The starting design is an 87-residue helical minibinder that lays its second, third and fourth helices against an AraC-like DNA-binding protein from Gammaproteobacteria. Binding was never measured, so every structure and outcome here is a computed prediction.

Target sequence: MNRVDRDDTGVEREASASALLRYVHAVRQYGVDTESALAALGLQQQDIQNSQLRLPSKTHERLMLELVSLSGDRLFGLNAGLIVQPDAWTVLGYILINSASVGDAMARVVSYEKLIGELGTSHIEPLDGQICMSWQAHLRDPLAKRHMVENVLASWFSFGQWVADSKHPPCKVLFEHALPDGVSNTDYEHVFGCSVYFDQPKSGIVVDEEILALPLRQPDAALLTALENHAQKQLLGLDANAQSWTGLVQVELRRQLQIGVINKSEVAARLDMSERTLQRYLRREGTHYQQILDELRQKQAMQYLADPEHSLTDIAQALGYIETASFFRKFKTWTGMTPGEYRDSMLSELNNGHDFIG

Starting binder: MKDKFYVLSEKEKKKLQKKIKKEGLEEDGIDYSKIPVTRKEFNAFQKFIIEKLEEEGEENKIDQMLNYLWRVAEENGSGGIEKLLKD

Here is the predicted structure of the unmutated complex.
């Protein structure tokens, strides 16, 4: 099942949850309730603002398919790419803003794109006396793939024009996929300001070599150095950390906690594996299912206890405990105090904070 | 949280605004929540955020705080990003 989602080493392909920001932001113009769409996938708004949370390509595809459906826009991915959002590109967006030229920025996309994700690979190659910047997608679902390819190329186009303060169009745009049903080639040509070709060997933007020397807005070299040092440390961390099964289990368990139903078999099924296989993978990461669940329940309990409107019985039920007494015993094991004592302790700590003279 | 893209609390947001003032980039009587941040201010705070968090061993927070600063600049006016790039 997951072979197409893995690189040559067998590691599952993934991308930063923050890569979803551009799609979630874009879909708002269609009146879509983004919180409900995220929740259906076990995600909260804070998750997609966390560049350190990595999600499998399958999860990215599922959200894209949901947003395409909810938007009703056959060109959703393309149109989402026309909104310039550097924060959706993690530190890479800020690196690009501070680069000296178009060519320097393009090279940095290739160097740092893994920070955004592994959903595709960028290449810069000569093509018939010109330069082609292409994106090779590593995605399974043809519809999600089309929207993501269109988003990436539109994003390169729109960001490039914006940061270079230039309206110079590309020479041409190439797509591997066929022209979709219900849209015209003119719909794409209006976006890019140039000819667009479908059923091509690769998806890419073709520019004249002279464009590479086009200066960007005035960069700050000291800032760029600091950003790159940070980015390089992040890249080293990604090479040392494969996608985390712990993180995937956390996402699914948060979804289950929202509906008050905790089911280990369902977690494993949603990850396309047996419970035994899941536990083996978690053990390799230094944890196990119950530990992850306990940590999530503890964190959620503490958040609920901060709101006095939540009764202790309601909290126990929301965390999936059949008996309130079981919640009390477990919470005391976690914190050394009962939930009521913890809430009282928090109220005392808040009063000390209110007494702070600023 | 449909209107927020930031992970930072209101307390953290005010702390960053205070740093803008401390760096001497704020004019008297101007509510910076209502005007665009200049490119100089934006760059100064990006460098400050990176250096400060690296010194404290909290590199994992750098992206979140850079994104927060970008959102503050965007909220300070229509075309906030474009204004930053023109300064």
């Amino acid at each position: 099942m997951n072979r197409v989602d893995r690189d040559d080493t067998g590691v599952e392909r993934e991308a930063s949850a923050s890569a979803l920001l551009r799609y979630v932001h874009a879909v708002r113009q269609y009146g879509v309730d983004t919180e409900s769409a995220l929740a259906a996938l076990g995600l909260q708004q804070q998750d997609i603002q966390n560049s350190q949370l990595r999600l499998p390509s399958k999860t990215h595809e599922r959200l894209m398919l949901e947003l395409v459906s909810l938007s009703g826009d056959r060109l959703f991915g393309l149109n989402a790419g026309l909104i310039v959002q550097p924060d959706a590109w993690t530190v890479l967006g800020y690196i690009l803003i501070n680069s000296a030229s178009v060519g320097d920025a393009m090279a940095r996309v290739v160097s740092y794109e893994k920070l955004i994700g592994e959903l595709g690979t960028s290449h810069i190659e000569p093509l018939d006396g010109q330069i082609c910047m292409s994106w090779q997608a590593h995605l399974r679902d043809p519809l999600a793939k089309r929207h993501m390819v269109e988003n990436v190329l539109a994003s390169w186009f729109s960001f490039g024009q914006w940061v270079a303060d230039s309206k110079h169009p590309p020479c041409k745009v190439l797509f591997e996929h066929a022209l979709p049903d219900g849209v015209s080639n003119t719909d794409y040509e209006h976006v890019f300001g140039c000819s667009v070709y479908f059923d091509q060997p690769k998806s890419g933007i073709v520019v004249d070599e002279e464009i590479l020397a086009l200066p960007l807005r005035q960069p700050d070299a000291a800032l760029l150095t600091a950003l790159e040092n940070h980015a390089q440390k992040q890249l080293l961390g990604l090479d040392a950390n494969a996608q985390s099964w712990t993180g995937l289990v956390q996402v699914e368990l948060r979804r289950q906690l929202q509906i008050g139903v905790i089911n280990k078999s369902e977690v494993a099924a949603r990850l396309d594996m047996s419970e035994r296989t899941l536990q083996r993978y978690l053990r390799r990461e230094g944890t196990h299912y119950q530990q992850i669940l306990d940590e999530l329940r503890q964190k959620q309990a503490m958040q609920y206890l901060a709101d006095p409107e939540h009764s202790l019985t309601d909290i126990a039920q929301a965390l999936g405990y059949i008996e309130t007494a079981s919640f009390f015993r477990k919470f005391k094991t976690w914190t050394g105090m009962t939930p009521g004592e913890y809430r009282d302790s928090m109220l005392s700590e808040l009063n000390n904070g209110h007494d702070f003279i600023g | 949280m449909k209107d927020k893209f930031y992970v930072l609390s209101e307390k953290e947001k005010k702390k960053l605004q205070k740093k803008i003032k401390k760096e001497g980039l704020e004019e008297d009587g101007i509510d910076y929540s209502k005007i665009p941040v200049t490119r100089k201010e934006f760059n100064a705070f990006q460098k400050f955020i990176i250096e400060k968090l690296e010194e404290e061993g909290e590199e994992n927070k750098i992206d979140q705080m850079l994104n927060y600063l970008w959102r503050v600049a965007e909220e300070n006016g229509s075309g906030g990003i474009e204004k930053l790039l023109k300064d």

On binder helix 2, Arg39 and Asn43 hydrogen-bond to target Asn98 and Asp220, Ile50 rests on target Ala226 and Leu227, and Glu54 pairs with target Lys233. On helix 3, Asp63 hydrogen-bonds to target Ser51, His230 and Gln234, while Leu66, Asn67 and Trp70 gather around target Tyr94. Helix 4 covers target Trp162 and Arg217. This design is our first running best.

Trial 1 is Gln46Met, in helix 2, where the glutamine lies against target Leu223. The mutation yields a binder predicted to grip the target more firmly than the running best, and it is kept. Methionine touches both Leu223 and Tyr94 of the target, the pose shifts, and binder Asn67 gains a hydrogen bond to the backbone of target Asp87. A flexible, nonpolar side chain probably suits these hydrophobic neighbours better than an amide does.

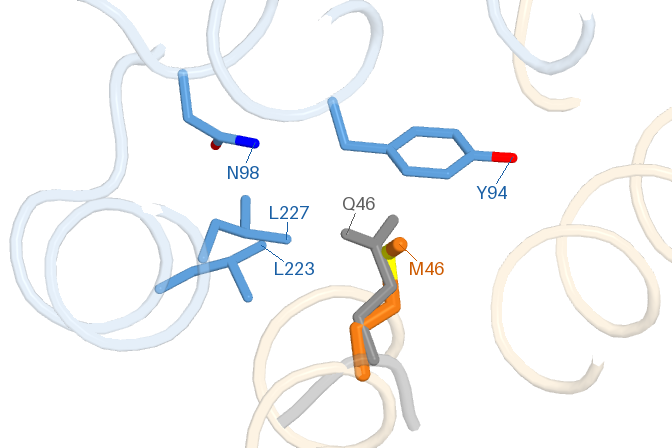
Gln46Met, with the old side chain in gray, the new one in orange, and target Tyr94, Asn98, Leu223 and Leu227 in blue. These views use one predicted model apiece and draw its polar contacts as dashes; the description keeps to bonds found in a majority of the models.

Trial 2 is Asp63Asn, in helix 3. The aspartate touches target Ser51 and hydrogen-bonds to target His230 and Gln234. Owing to this mutation, the modelled complex weakens, so Asp63 stays. Asparagine bonds to Ser51 and His230 but loses Gln234. Since the two side chains are nearly the same size, the carboxylate's charge or its paired acceptor oxygens likely matter.

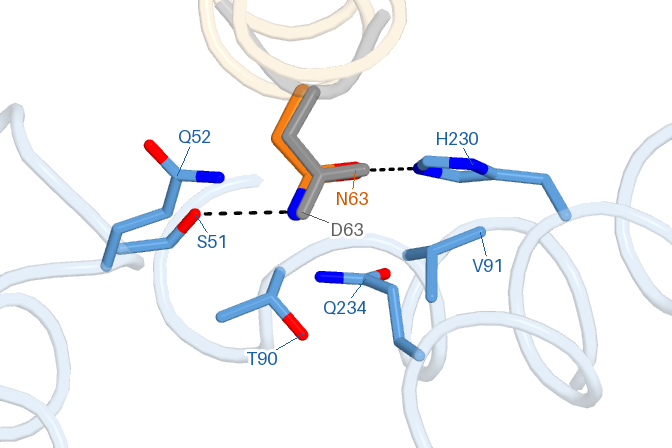
Asp63Asn among target residues including Ser51, His230 and Gln234.

Trial 3, Met46Leu, changes the methionine that meets target Tyr94 and Leu223. In the prediction, this mutant looks like a step backward, and it is dropped. Leucine touches the same partners, but the pose moves: binder Asn67 loses its hydrogen bond to Tyr94, while binder Leu66 gains one through its backbone and also meets target Val91. Being nonpolar is apparently not enough here, and branched leucine may fit less comfortably than slender methionine.

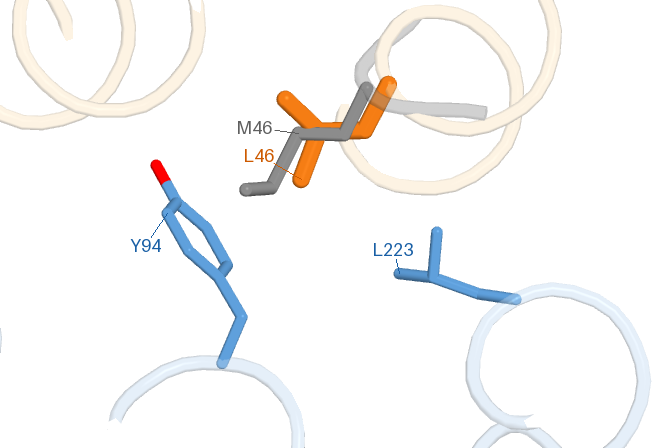
Met46Leu beside target Tyr94 and Leu223.

Trial 4 is Gln64Asp + Leu85Phe. Gln64, in helix 3, has no lasting target contact, and Leu85, in helix 4, leans on target Trp162. Were the binder to take on both, the expected result would be better binding, so both are carried forward. Asp64 hydrogen-bonds to the side chain and backbone of target Ser51, and Phe85 spans target Ile97, Trp162 and Arg217. Either the new polar link or the broad aromatic ring could be responsible, as neither is tried alone.

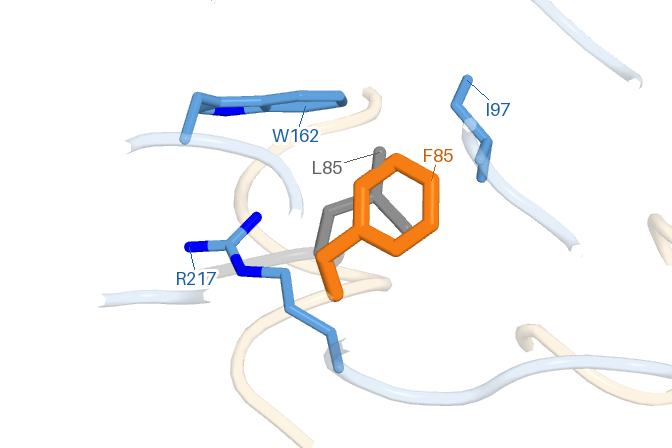
Leu85Phe with target Ile97, Trp162 and Arg217, the old binder overlaid on the new pose.

Trial 5, Glu59Asp, shortens a helix 3 residue that only grazes target His230. It yields a binder predicted to hold on about as firmly as the running best, which stands. Aspartate brushes target His230 and Lys233. Keeping the same charge at the rim of the interface presumably changes little.

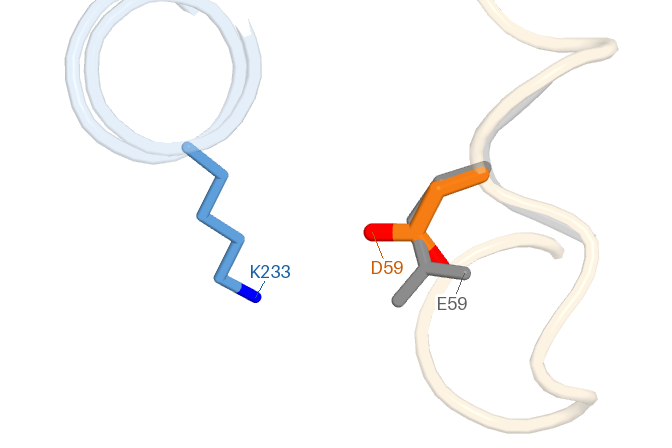
Glu59Asp near target Lys233.

Trial 6 is Leu25Lys, at a binder loop position with no steady partner on the target. With this mutation, the computed complex stays much as before, and Leu25 is retained. Lysine finds no partner either, which probably explains why the added charge goes unnoticed.

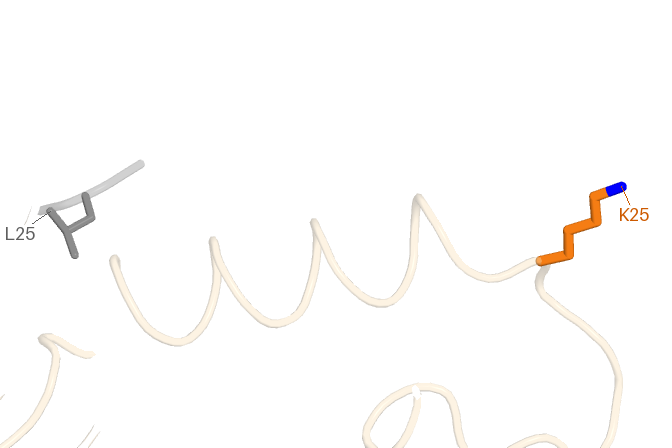
Leu25Lys, with the old binder overlaid on the new pose and no target residue near enough to draw.

Trial 7 is Asp63Tyr + Arg71Glu, both in helix 3. Asp63 bonds to target His230 and Gln234, and Arg71 forms a salt bridge with target Asp87. As modelled, the double mutant looks like a setback and is discarded. Tyr63 contacts target Ser18, Ser51, Asp87, Thr90, Val91 and Tyr94, with hydrogen bonds to the Asp87 and Thr90 backbone. However, the His230 and Gln234 bonds disappear, Glu71 has no steady contact, and binder Asp64 lets go of Ser51. Wider packing seems not to repay the lost polar links, though the blame cannot be divided between the mutations.

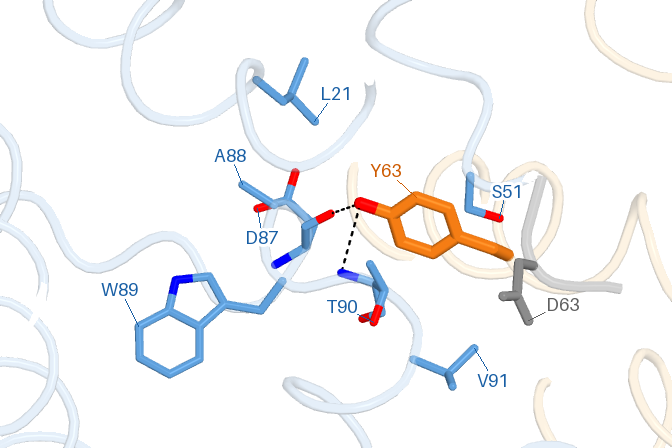
Asp63Tyr among target residues including Ser51, Asp87, Thr90 and Val91.

Trial 8, Asp87Glu, concerns the binder's own Asp87, at the end of its chain and without a stable target contact. Were the binder to adopt it, predicted binding would be about the same, so it is left out. The longer glutamate just reaches target Gln218, probably too lightly to matter.

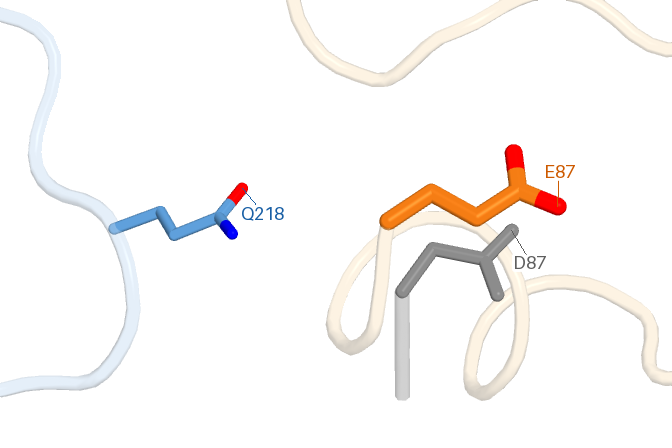
Binder mutation Asp87Glu beside target Gln218.

Trial 9 is Trp70Leu + Glu82Tyr. Trp70, in helix 3, lies against target Pro86, Asp87, Tyr94, Ile97 and Trp162. Glu82, in helix 4, hydrogen-bonds to target Trp162 and forms a salt bridge with target Arg217. The pair yields a binder predicted to grip far less firmly than the running best, and it is rejected. Leu70 retains only Tyr94, and Tyr82 has no lasting contact. The pose shifts, binder Arg71 loses its salt bridge, and binder Phe85 leaves Arg217. The loss plausibly reflects the missing indole surface, the missing carboxylate, or both.

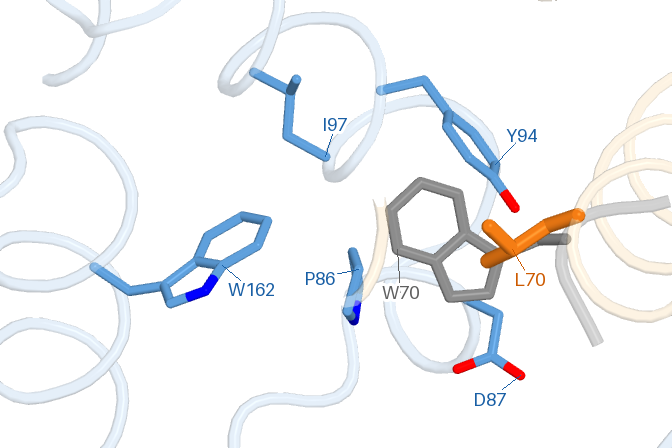
Trp70Leu with target Pro86, Asp87, Tyr94, Ile97 and Trp162.

Trial 10, Tyr68Phe, removes a hydroxyl from a helix 3 residue that does not steadily touch the target. Owing to this mutation, the predicted complex strengthens, and Phe68 joins the running best. Phenylalanine makes no steady contact either, and the salt bridge from binder Arg71 to target Asp87 is lost. The contacts do not explain this gain.

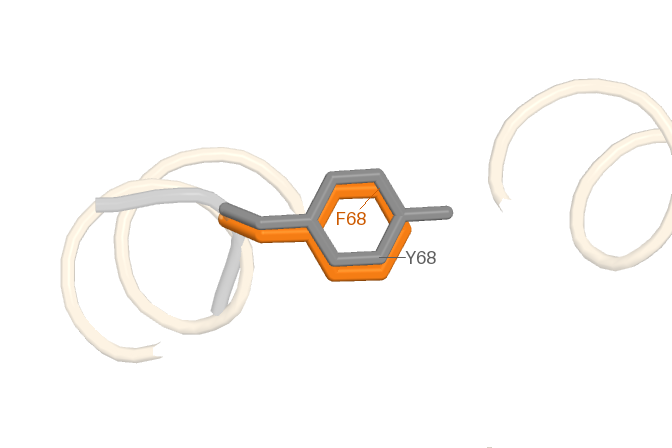
Tyr68Phe, with no target residue close enough to show.

Trial 11 is Lys61Leu, at another helix 3 position lacking a regular target partner. The mutant looks like a step backward in the computation, so Lys61 remains. Leucine does not engage the target, while binder Asn67 now touches target Asp87 and binder Arg71 regains its salt bridge. These contacts do not account for the loss, which might arise within the binder itself.

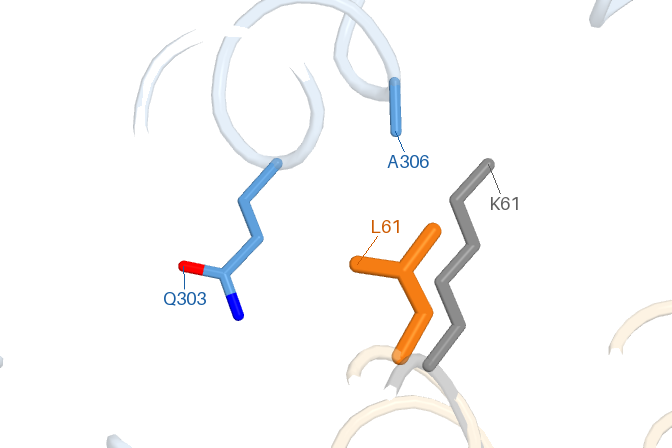
Lys61Leu with target Gln303 and Ala306, the old binder overlaid on the new pose.

Trial 12 is Arg71Asp. In the running best, this arginine only skims target Gln49 and Asp87. Were the binder to take on the mutation, the result would be a predicted loss of binding, so the running best is unchanged. Asp71 puts a negative charge near target Asp87, and binder Asp64 loses its hydrogen bonds to target Ser51. Repulsion and the lost bonds may both contribute.

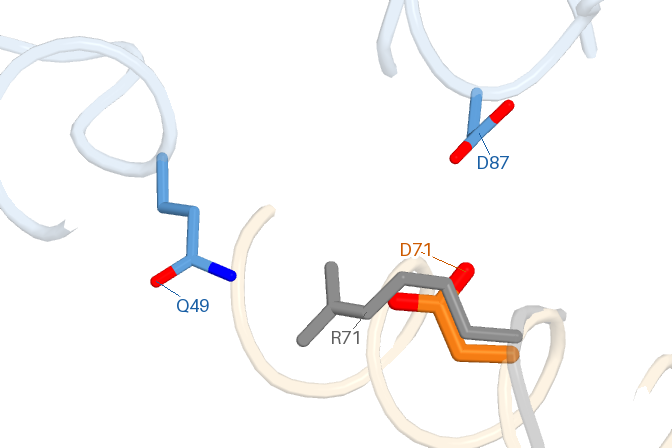
Arg71Asp near target Gln49 and Asp87.

Trial 13 is Ile20Leu + Met65His + Arg71Asp. Ile20, in helix 1, and Met65, in helix 3, have no persistent target contacts, and Arg71 lightly touches target Gln49 and Asp87. The combination yields a binder expected to grip more firmly than the running best, and all three are kept. Leu20 and His65 remain without partners, and Asp71 still sits near the like charge of Asp87, but this time binder Asp64 holds on to target Ser51. Since Arg71Asp alone is unfavorable, one or both companions apparently compensate, although their contacts do not reveal how.

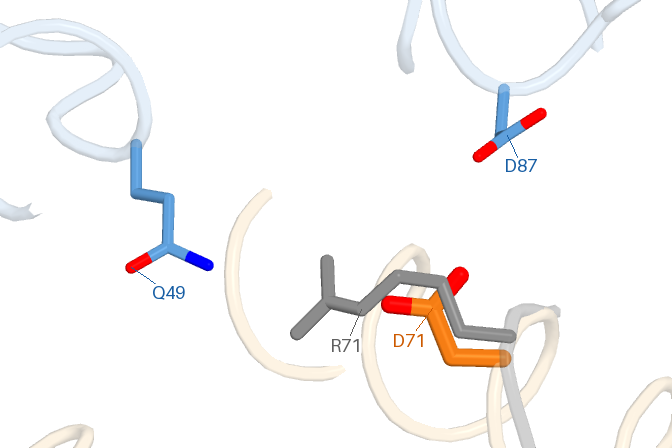
Arg71Asp in the triple mutant, with target Gln49 and Asp87.

Trial 14 is Lys13Arg, in helix 1, where the lysine has no steady contact with the target. With this mutation, the modelled complex holds about as before, and it is not adopted. Arginine keeps the charge and likewise stays out of the interface, the likely reason that little changes.

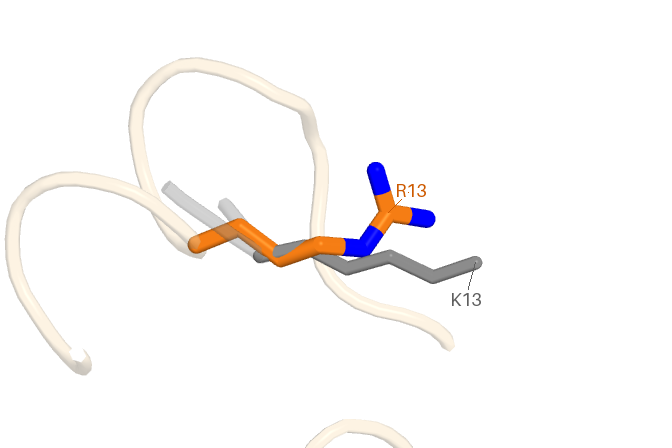
Lys13Arg, with no target residue within drawing distance.

The overall best is the design from trial 13, predicted to bind far better than the start. It carries Ile20Leu + Gln46Met + Gln64Asp + Met65His + Tyr68Phe + Arg71Asp + Leu85Phe.

Final binder: MKDKFYVLSEKEKKKLQKKLKKEGLEEDGIDYSKIPVTRKEFNAFMKFIIEKLEEEGEENKIDDHLNFLWDVAEENGSGGIEKLFKD

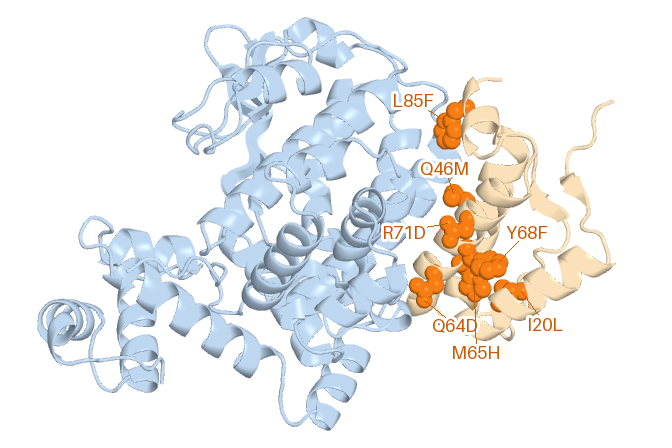
The final complex, with the target in pale blue, the binder in pale orange, and side chains that differ from the start as orange spheres.

For this target, the predictions favor a hydrophobic centre bordered by specific polar links. Binder position 46 does better with methionine than with glutamine or leucine against target Tyr94 and Leu223. Position 63 does best with aspartate, facing target His230 and Gln234. On the evidence of paired mutations, the predictions also favor large aromatics at binder 70 and 85 around target Ile97, a glutamate at 82 for target Trp162 and Arg217, and an aspartate at 64 for target Ser51. Binder Arg39, Asn43, Ile50, Glu54, Leu66 and Asn67 also carry the interface, though no alternatives are tried there.

The changes to avoid are neutralizing Asp63, putting leucine at 46 or 61, and giving up Trp70 and Glu82 together. A salt bridge from binder 71 appears dispensable, but an acid there is favored only in the company of Leu20 and His65. Conservative swaps at the rim make little predicted difference, while some positions outside the interface, such as binder 68 with its preference for phenylalanine over tyrosine, matter for reasons the contacts do not show.